# Side-chain swaps in a minibinder against a MerR family regulator

A phenylalanine on one of the target's helices offers its aromatic ring to the binder, with histidines and an arginine close by. The target is a MerR family transcriptional regulator from the Terrabacteria group, and the binder is a helical protein of 93 residues.

Target sequence: MSESPSLWTPSQLAHRSGLSVSALHFYERHGLIRSQRTSGNQRRYARDTLRRLAVIRAAQQFGVPLADIRNALATLPEGRVPTAADWAVLSGRWQADLDRRIAALLKLRGELGQCIQCGCLSLEHCQMLNPGDVVGRTRPGTHRLQIEET

Starting binder: PSVRYYARAVESLRERVRARVGGDGSPAERAFRRFFELADEVLAARSPAERRRRARELYRHAQDRDVGVYDALPEADALELMDLAFQLRGRLR

Predicted starting complex, target first:
Amino acid sequence: MSESPSLWTPSQLAHRSGLSVSALHFYERHGLIRSQRTSGNQRRYARDTLRRLAVIRAAQQFGVPLADIRNALATLPEGRVPTAADWAVLSGRWQADLDRRIAALLKLRGELGQCIQCGCLSLEHCQMLNPGDVVGRTRPGTHRLQIEET
Amino acid sequence: PSVRYYARAVESLRERVRARVGGDGSPAERAFRRFFELADEVLAARSPAERRRRARELYRHAQDRDVGVYDALPEADALELMDLAFQLRGRLR
């Protein structure tokens, strides 16, 4: 026994997602979501679009730029509803990136604690505080999540 | 991320947008000028309450624009502008 998938109208999806209808059109225009048209040429969105929007907003909370989110979503199958496994592949990539950023922050926190404990008062000679800054040379918007440890 | 980080991101995007729509008086130019005015107010806010209020106003402004306004920009810049509004509301301290 199966039920037909229900479709969202733009107003219904906006209400449930917390986005304006204009934002939904922006997301569709830029490949973040897809719509289909009724016989009367009105937009409708598949039921799973709300989950797709939730994934987009979660990734934005973790600092992933919308352009990167769009490109990641493009790796999902086009001819079928993405499965939990499909989403897990995508989330796993973002989790790995976050884990790398967390590890770097933990290393920095430990290095700061070491610097304080060693009693080094000359910051101009402290190699932990004066290495080349490679992280700051990446694109804007790709900086790691900032968690102040001190 | 910090105010300094977002100030750099805002300025970089402002220059790219100005190169596309600067000085023509179009609805797009006016909308983007207002966007950057609001972004500057978020970055200059002197209290968390003021920052939250300005950030909500910025996000509403960005979200409520006709999608045709964004067609004046390269896609990457339009996406970054929307993303920046989101981030200033939710991720700036």

That ring is target Phe26, and binder Val67, Tyr70, Ala78, Leu79 and Met82 gather around it in the starting design. All structures and effects of swaps described here are inferred from computational prediction, not measured. Each variant is made from the parent sequence, meaning the best binder so far, and is compared with it.

1. What follows from swapping aspartate 83 to valine and arginine 91 to methionine, both in binder helix 5? Predicted affinity is far lower. In the parent, Asp83 hydrogen-bonds to target Gln60 and rests against Pro65 and Leu66, while binder Arg91 bonds to the backbone of target Gln61 and lies against Gly63. Neither hydrophobic replacement can supply those bonds. The variant has no reliable modelled placement, and the two effects cannot be separated.

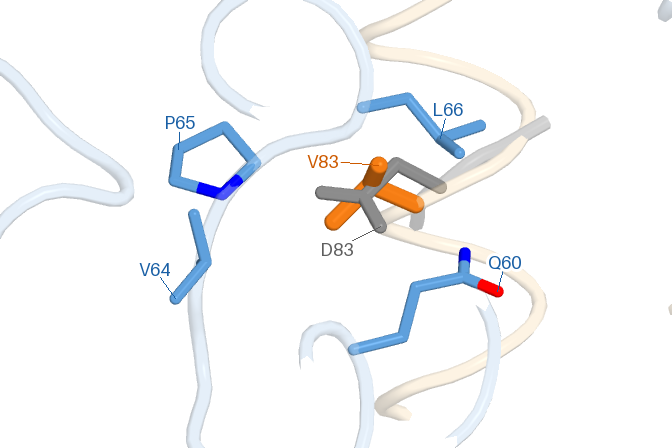
Aspartate 83 to valine is overlaid on the parent's pose, with the old side chain gray, the new one orange and target Gln60, Pro65 and Leu66 blue. Here and below, any dashes link polar atoms that lie close in one sampled model; the discussion ignores those that don't recur across predictions.

2. How does the binder fare with valine 67 to serine in helix 4 and phenylalanine 86 to tryptophan in helix 5? Predicted binding is essentially unchanged, so the parent stays. Ser67 keeps valine's contacts with target His25 and Phe26 but loses Arg29. Binder Trp86 meets target Gln60 and Gln61 as phenylalanine does, so the larger ring finds no new partner.

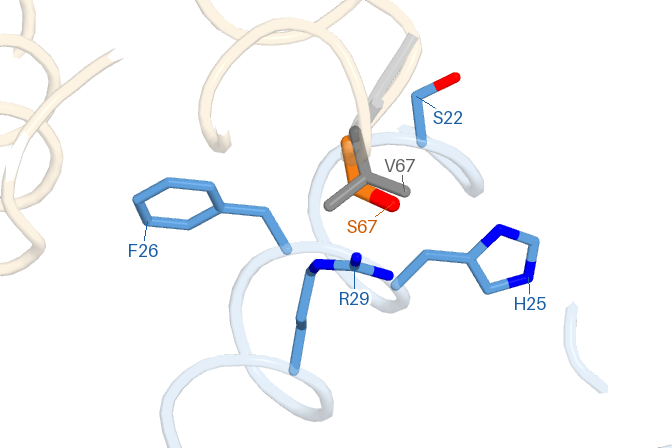
Valine 67 to serine is shown beside target His25, Phe26 and Arg29.

3. What about aspartate 64 to serine in helix 3, together with phenylalanine 86 to methionine? The pair is expected to hurt binding. Binder Asp64 only grazes target Ser20 and Ser22, and its replacement grazes just Ser22. Binder Met86 keeps target Gln60 but gives up Gln61, and binder Val67 slips off target Arg29. Thinner packing may explain the decline, though neither swap is isolated.

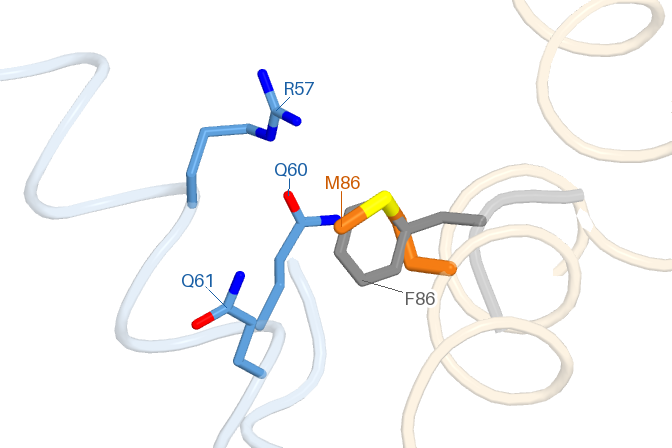
Phenylalanine 86 to methionine appears with target Arg57, Gln60 and Gln61.

4. What does aspartate 83 to leucine do by itself? Predicted binding is greatly reduced, and no dependable complex emerges. Leucine could in principle lie against target Pro65 and Leu66, but it cannot hydrogen-bond to Gln60. Together with the valine variant, this suggests that binder position 83 needs a polar group.

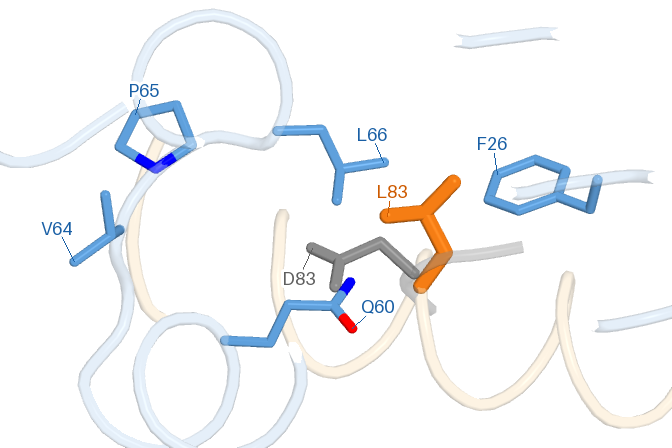
Aspartate 83 to leucine is drawn among target Phe26, Gln60, Pro65 and Leu66.

5. What is the effect of aspartate 71 to tryptophan in helix 4? The swap is predicted to impair binding severely. Binder Asp71 forms a salt bridge with target Arg29, whereas the variant cannot be placed with confidence. Tryptophan can stack against arginine, but here a bulky neutral ring seems a poor substitute for a negative charge.

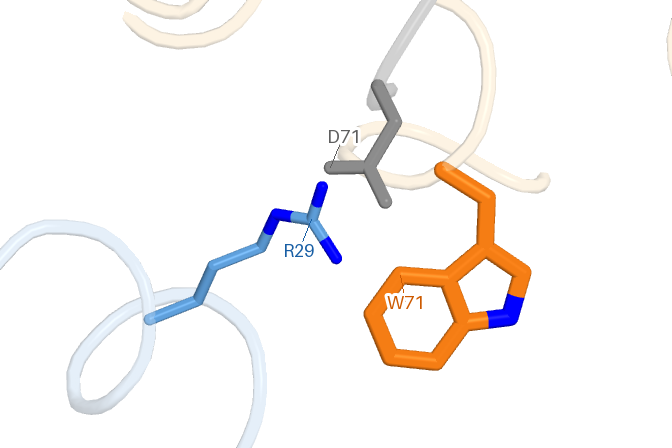
Aspartate 71 to tryptophan is shown with target Arg29.

6. Does swapping methionine 82 to leucine in helix 5 matter? Yes, predicted affinity is much lower. Binder Met82 nestles against target Phe26 and Leu66, and with leucine the binding arrangement becomes uncertain. Both residues are hydrophobic, so shape is the likely issue: a flexible, unbranched chain may fit where a branched one cannot.

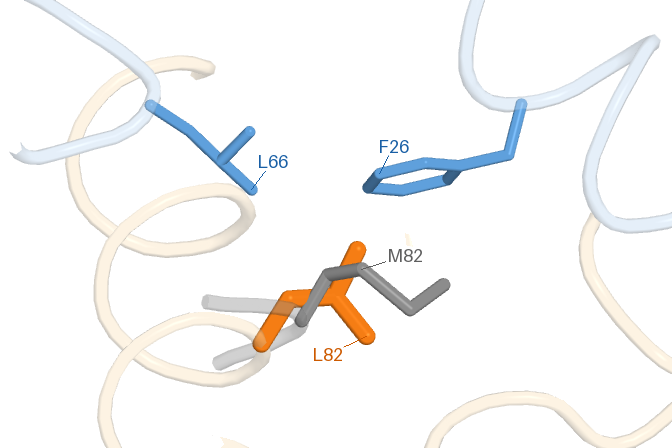
Methionine 82 to leucine appears next to target Phe26 and Leu66.

7. What happens when glutamine 63 to serine in helix 3 accompanies valine 67 to histidine? Predicted binding is sharply reduced, with no trustworthy placement. Binder Gln63 lies against target Leu19 and Ala23 and hydrogen-bonds with Ser20, using backbone atoms on both sides. Serine may be too short to preserve that network, while histidine may crowd target His25, Phe26 and Arg29, where valine sits. Either swap could be responsible.

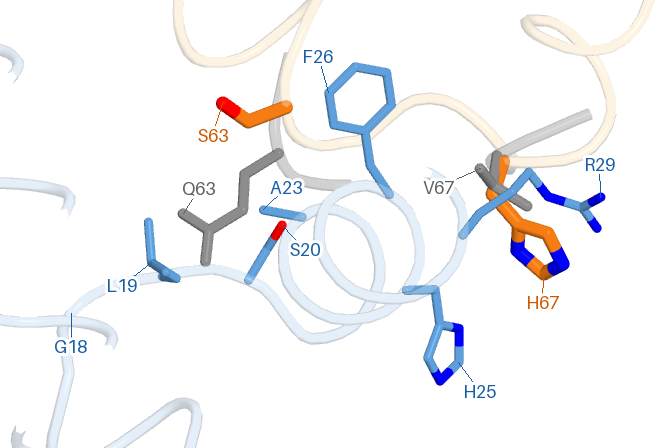
Glutamine 63 to serine and valine 67 to histidine are drawn with target Leu19, Ser20, Ala23, His25, Phe26 and Arg29.

8. How does aspartate 83 to valine perform alongside arginine 91 to tyrosine? This combination is expected to hurt binding badly, and its contacts cannot be read reliably. Valine forfeits the hydrogen bond to target Gln60, and a rigid tyrosine may not reach the Gln61 backbone as arginine does. Since a hydrophobic swap at binder position 83 is damaging alone, the result says little about tyrosine.

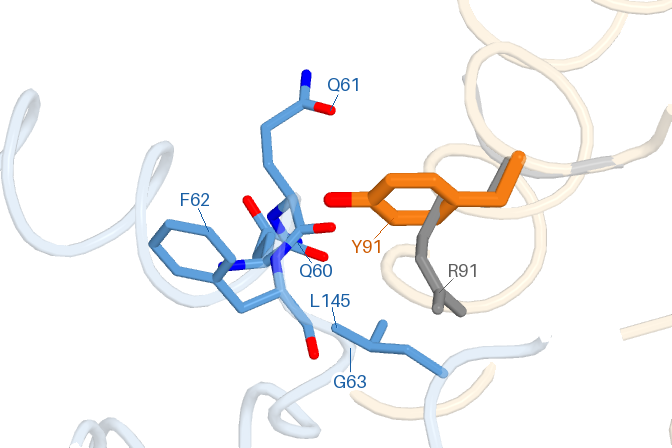
Arginine 91 to tyrosine is superimposed on the parent's pose near target Gln61, Phe62 and Gly63.

9. What comes of glutamate 75 to proline in helix 5? Predicted affinity is higher, and this variant becomes the parent sequence. Binder Glu75 rests against target His30, hydrogen-bonds to it and forms a salt bridge with Arg70, while proline merely brushes His30. The contacts do not explain the gain. Proline's rigid backbone might suit this early part of the helix, but that is conjecture.

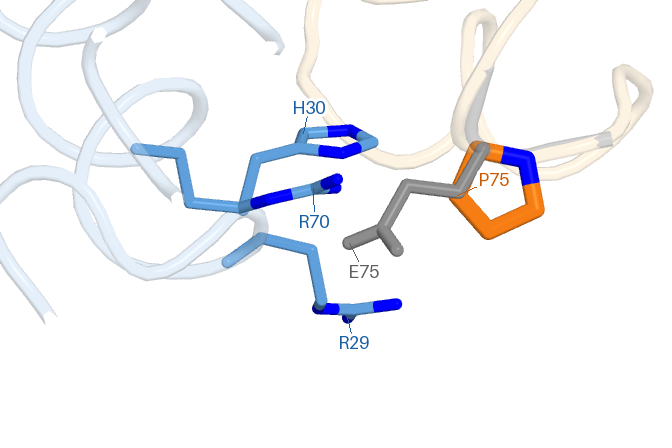
Glutamate 75 to proline is shown near target Arg29, His30 and Arg70.

10. With binder Pro75 in place, what does phenylalanine 86 to threonine do? It is predicted to impair binding greatly, leaving no convincing complex. In this parent, Phe86 spreads across target Arg57, Gln60 and Gln61. The much smaller threonine probably covers less of that surface, a loss this particular sequence may be unable to absorb.

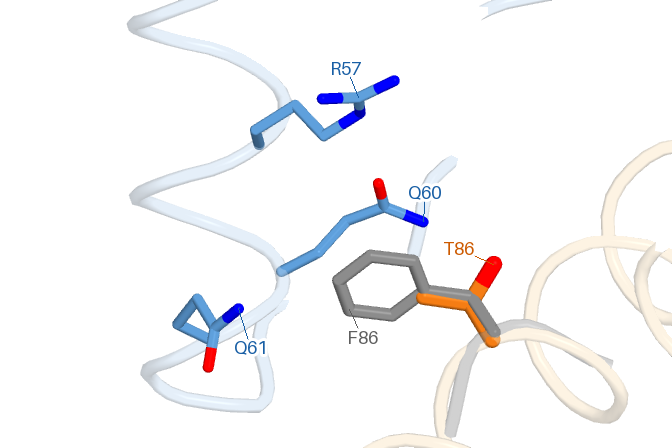
Phenylalanine 86 to threonine is overlaid on the parent's pose beside target Arg57, Gln60 and Gln61.

11. How does the design respond to leucine 79 to serine in helix 5? Predicted affinity falls a long way. Binder Leu79 fills the space bounded by target Phe26, His30, Leu66 and Ala67, whereas the variant has no well-defined position on the target. A small polar serine would presumably leave this largely hydrophobic hollow unfilled.

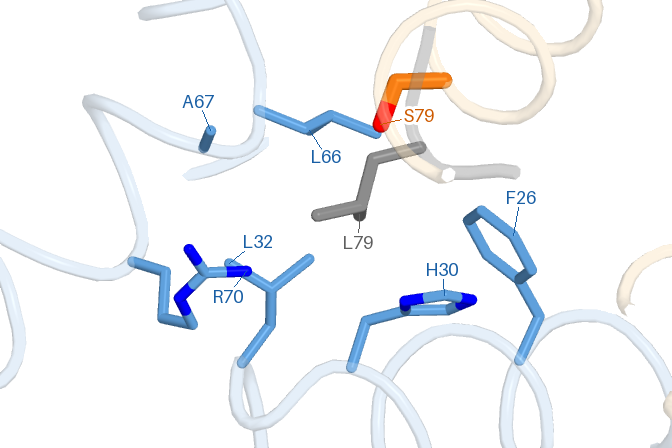
Leucine 79 to serine appears among target Phe26, His30, Leu66 and Ala67.

12. What results from aspartate 71 to tyrosine plus arginine 91 to lysine? Predicted binding is much reduced, and the modelled arrangement is unreliable. Tyrosine removes the charge that pairs with target Arg29, as tryptophan does in variant 5, which may be explanation enough. Lysine stays positive but lacks arginine's broad hydrogen-bonding head for the target Gln61 backbone; its own effect is unknown.

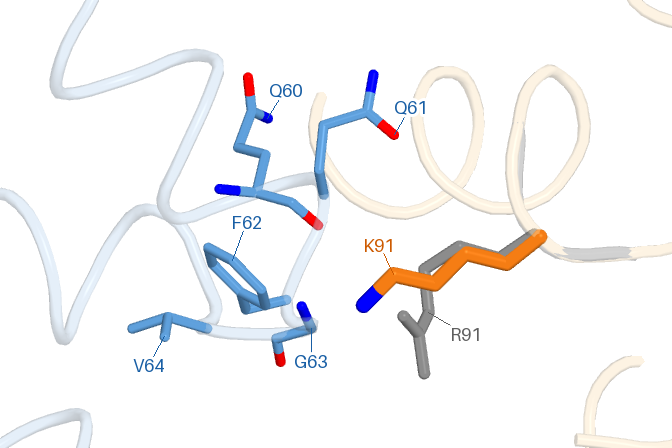
Arginine 91 to lysine is laid over the parent's pose with target Gln61, Phe62 and Gly63.

13. What if arginine 65 to isoleucine, in a binder loop, is combined with valine 67 to isoleucine? Predicted affinity is far lower, and the binder sits differently. Its residue 65 trades a glancing contact with target Ser22 for one with His30, and its residue 67 moves from target His25, Phe26 and Arg29 to His30 and Leu66. Added hydrophobic bulk may favor the shifted arrangement, but neither swap can be singled out.

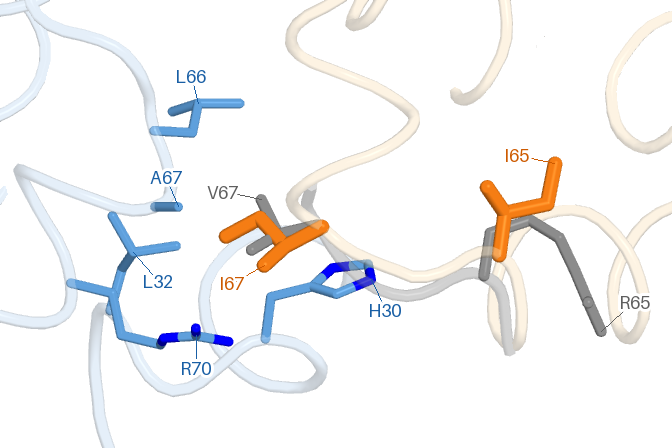
Arginine 65 to isoleucine and valine 67 to isoleucine are shown near target His30, Leu66 and Ala67, with the old binder laid onto the new pose.

14. Where does leucine 79 to phenylalanine lead? It is expected to hurt binding heavily, and no credible placement is found. The ring keeps leucine's hydrophobic character but may be too large and rigid for the space between target Phe26, His30, Leu66 and Ala67. With the serine result, this points to a site selective for size and shape.

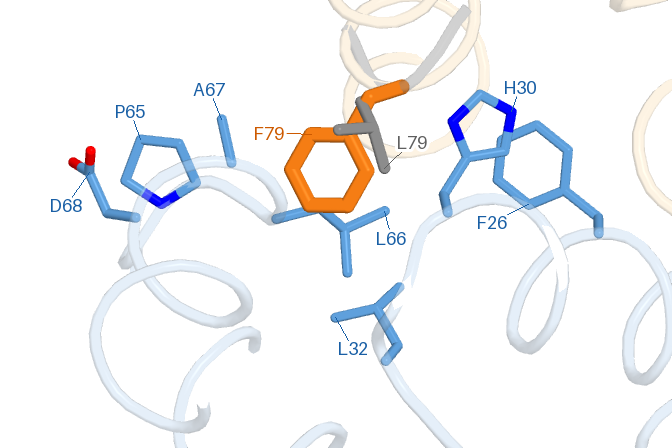
Leucine 79 to phenylalanine is superimposed on the parent's pose among target Phe26, His30, Leu66 and Ala67.

15. What do glutamate 57 to arginine in binder helix 3 and glycine 90 to threonine in helix 5 do together? Predicted binding is improved, and both swaps enter the parent sequence. Neither position touches the target consistently, before or after, so contacts offer no explanation. Replacing a flexible glycine might steady helix 5, or the charge reversal might alter interactions within the binder, but neither swap is tested alone.

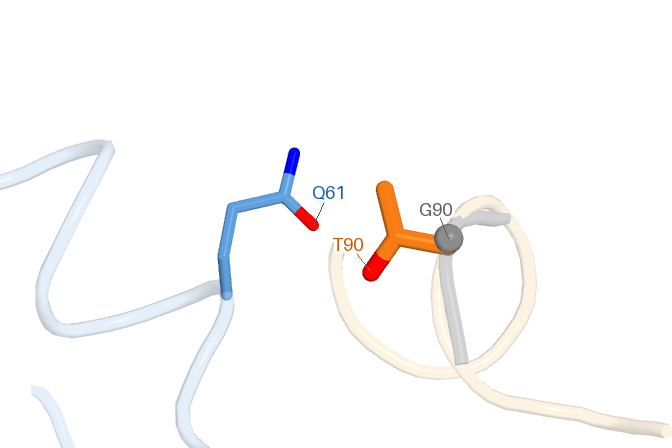
Glycine 90 to threonine is drawn with target Gln61.

16. On this parent, what is the outcome of proline 75 to glutamate with phenylalanine 86 to threonine? Predicted affinity is higher, and both swaps are kept. Glu75 regains its packing and hydrogen bond with target His30 and its salt bridge with Arg70. Binder Thr86 retains target Gln60 but not Gln61. Elsewhere, binder Arg91 gains contact with target Phe62, and binder Ala78 leaves target Phe26. The contrast with variant 10 suggests that threonine's effect depends on context, with binder Glu75, Arg57 or Thr90 possibly compensating for the lost ring.

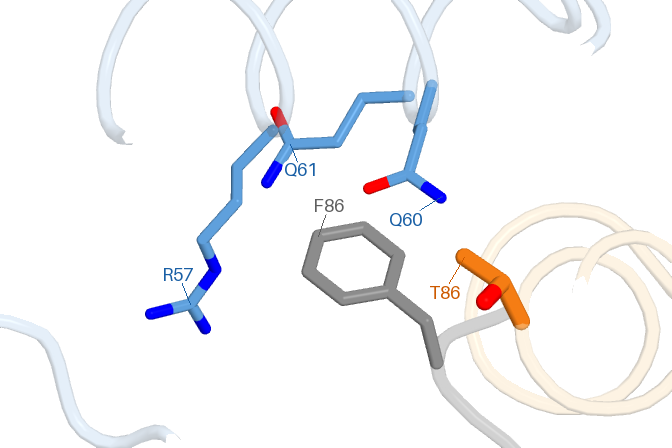
Phenylalanine 86 to threonine is shown beside target Arg57, Gln60 and Gln61.

Variant 16 is the best design overall, with a confidently modelled interface and much higher predicted affinity than the start. Its net changes are glutamate 57 to arginine, phenylalanine 86 to threonine and glycine 90 to threonine.

Final binder: PSVRYYARAVESLRERVRARVGGDGSPAERAFRRFFELADEVLAARSPAERRRRARRLYRHAQDRDVGVYDALPEADALELMDLATQLRTRLR

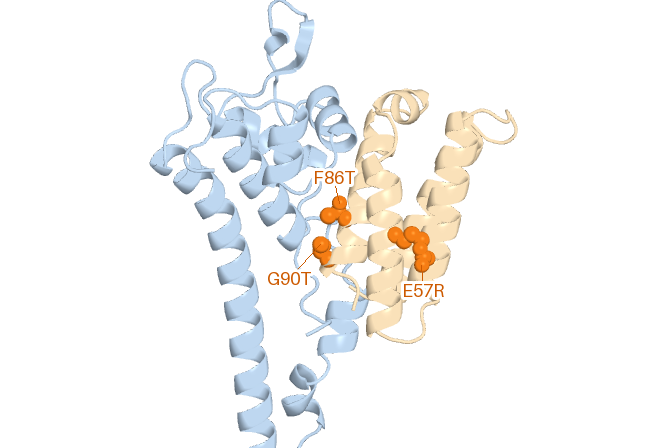
The whole final complex shows the target in pale blue and the binder in pale orange, with side chains that differ from the start as orange spheres.

The predictions favor a closely fitted hydrophobic center, with binder Leu79 and Met82 against target Phe26 and Leu66, and binder Val67 and Tyr70 also meeting the Phe26 ring. Around it they favor polar partners: a negative charge at binder position 71 for target Arg29, and a hydrogen-bond acceptor at binder position 83, which bonds to target Gln60 at the start and to the Leu66 backbone at the end.

The best design also keeps binder Gln63 on target Ser20, binder Arg91 on the target Gln61 backbone, and binder Glu75 between target His30 and Arg70. The case for these is weaker, since Gln63 and Arg91 are never swapped alone and proline also serves at position 75. Binder position 86 accepts an aromatic ring or, in a suitable background, threonine. The predictions argue against hydrophobic replacements for binder Asp71 or Asp83, a much smaller or larger residue at 79, and a branched leucine at 82.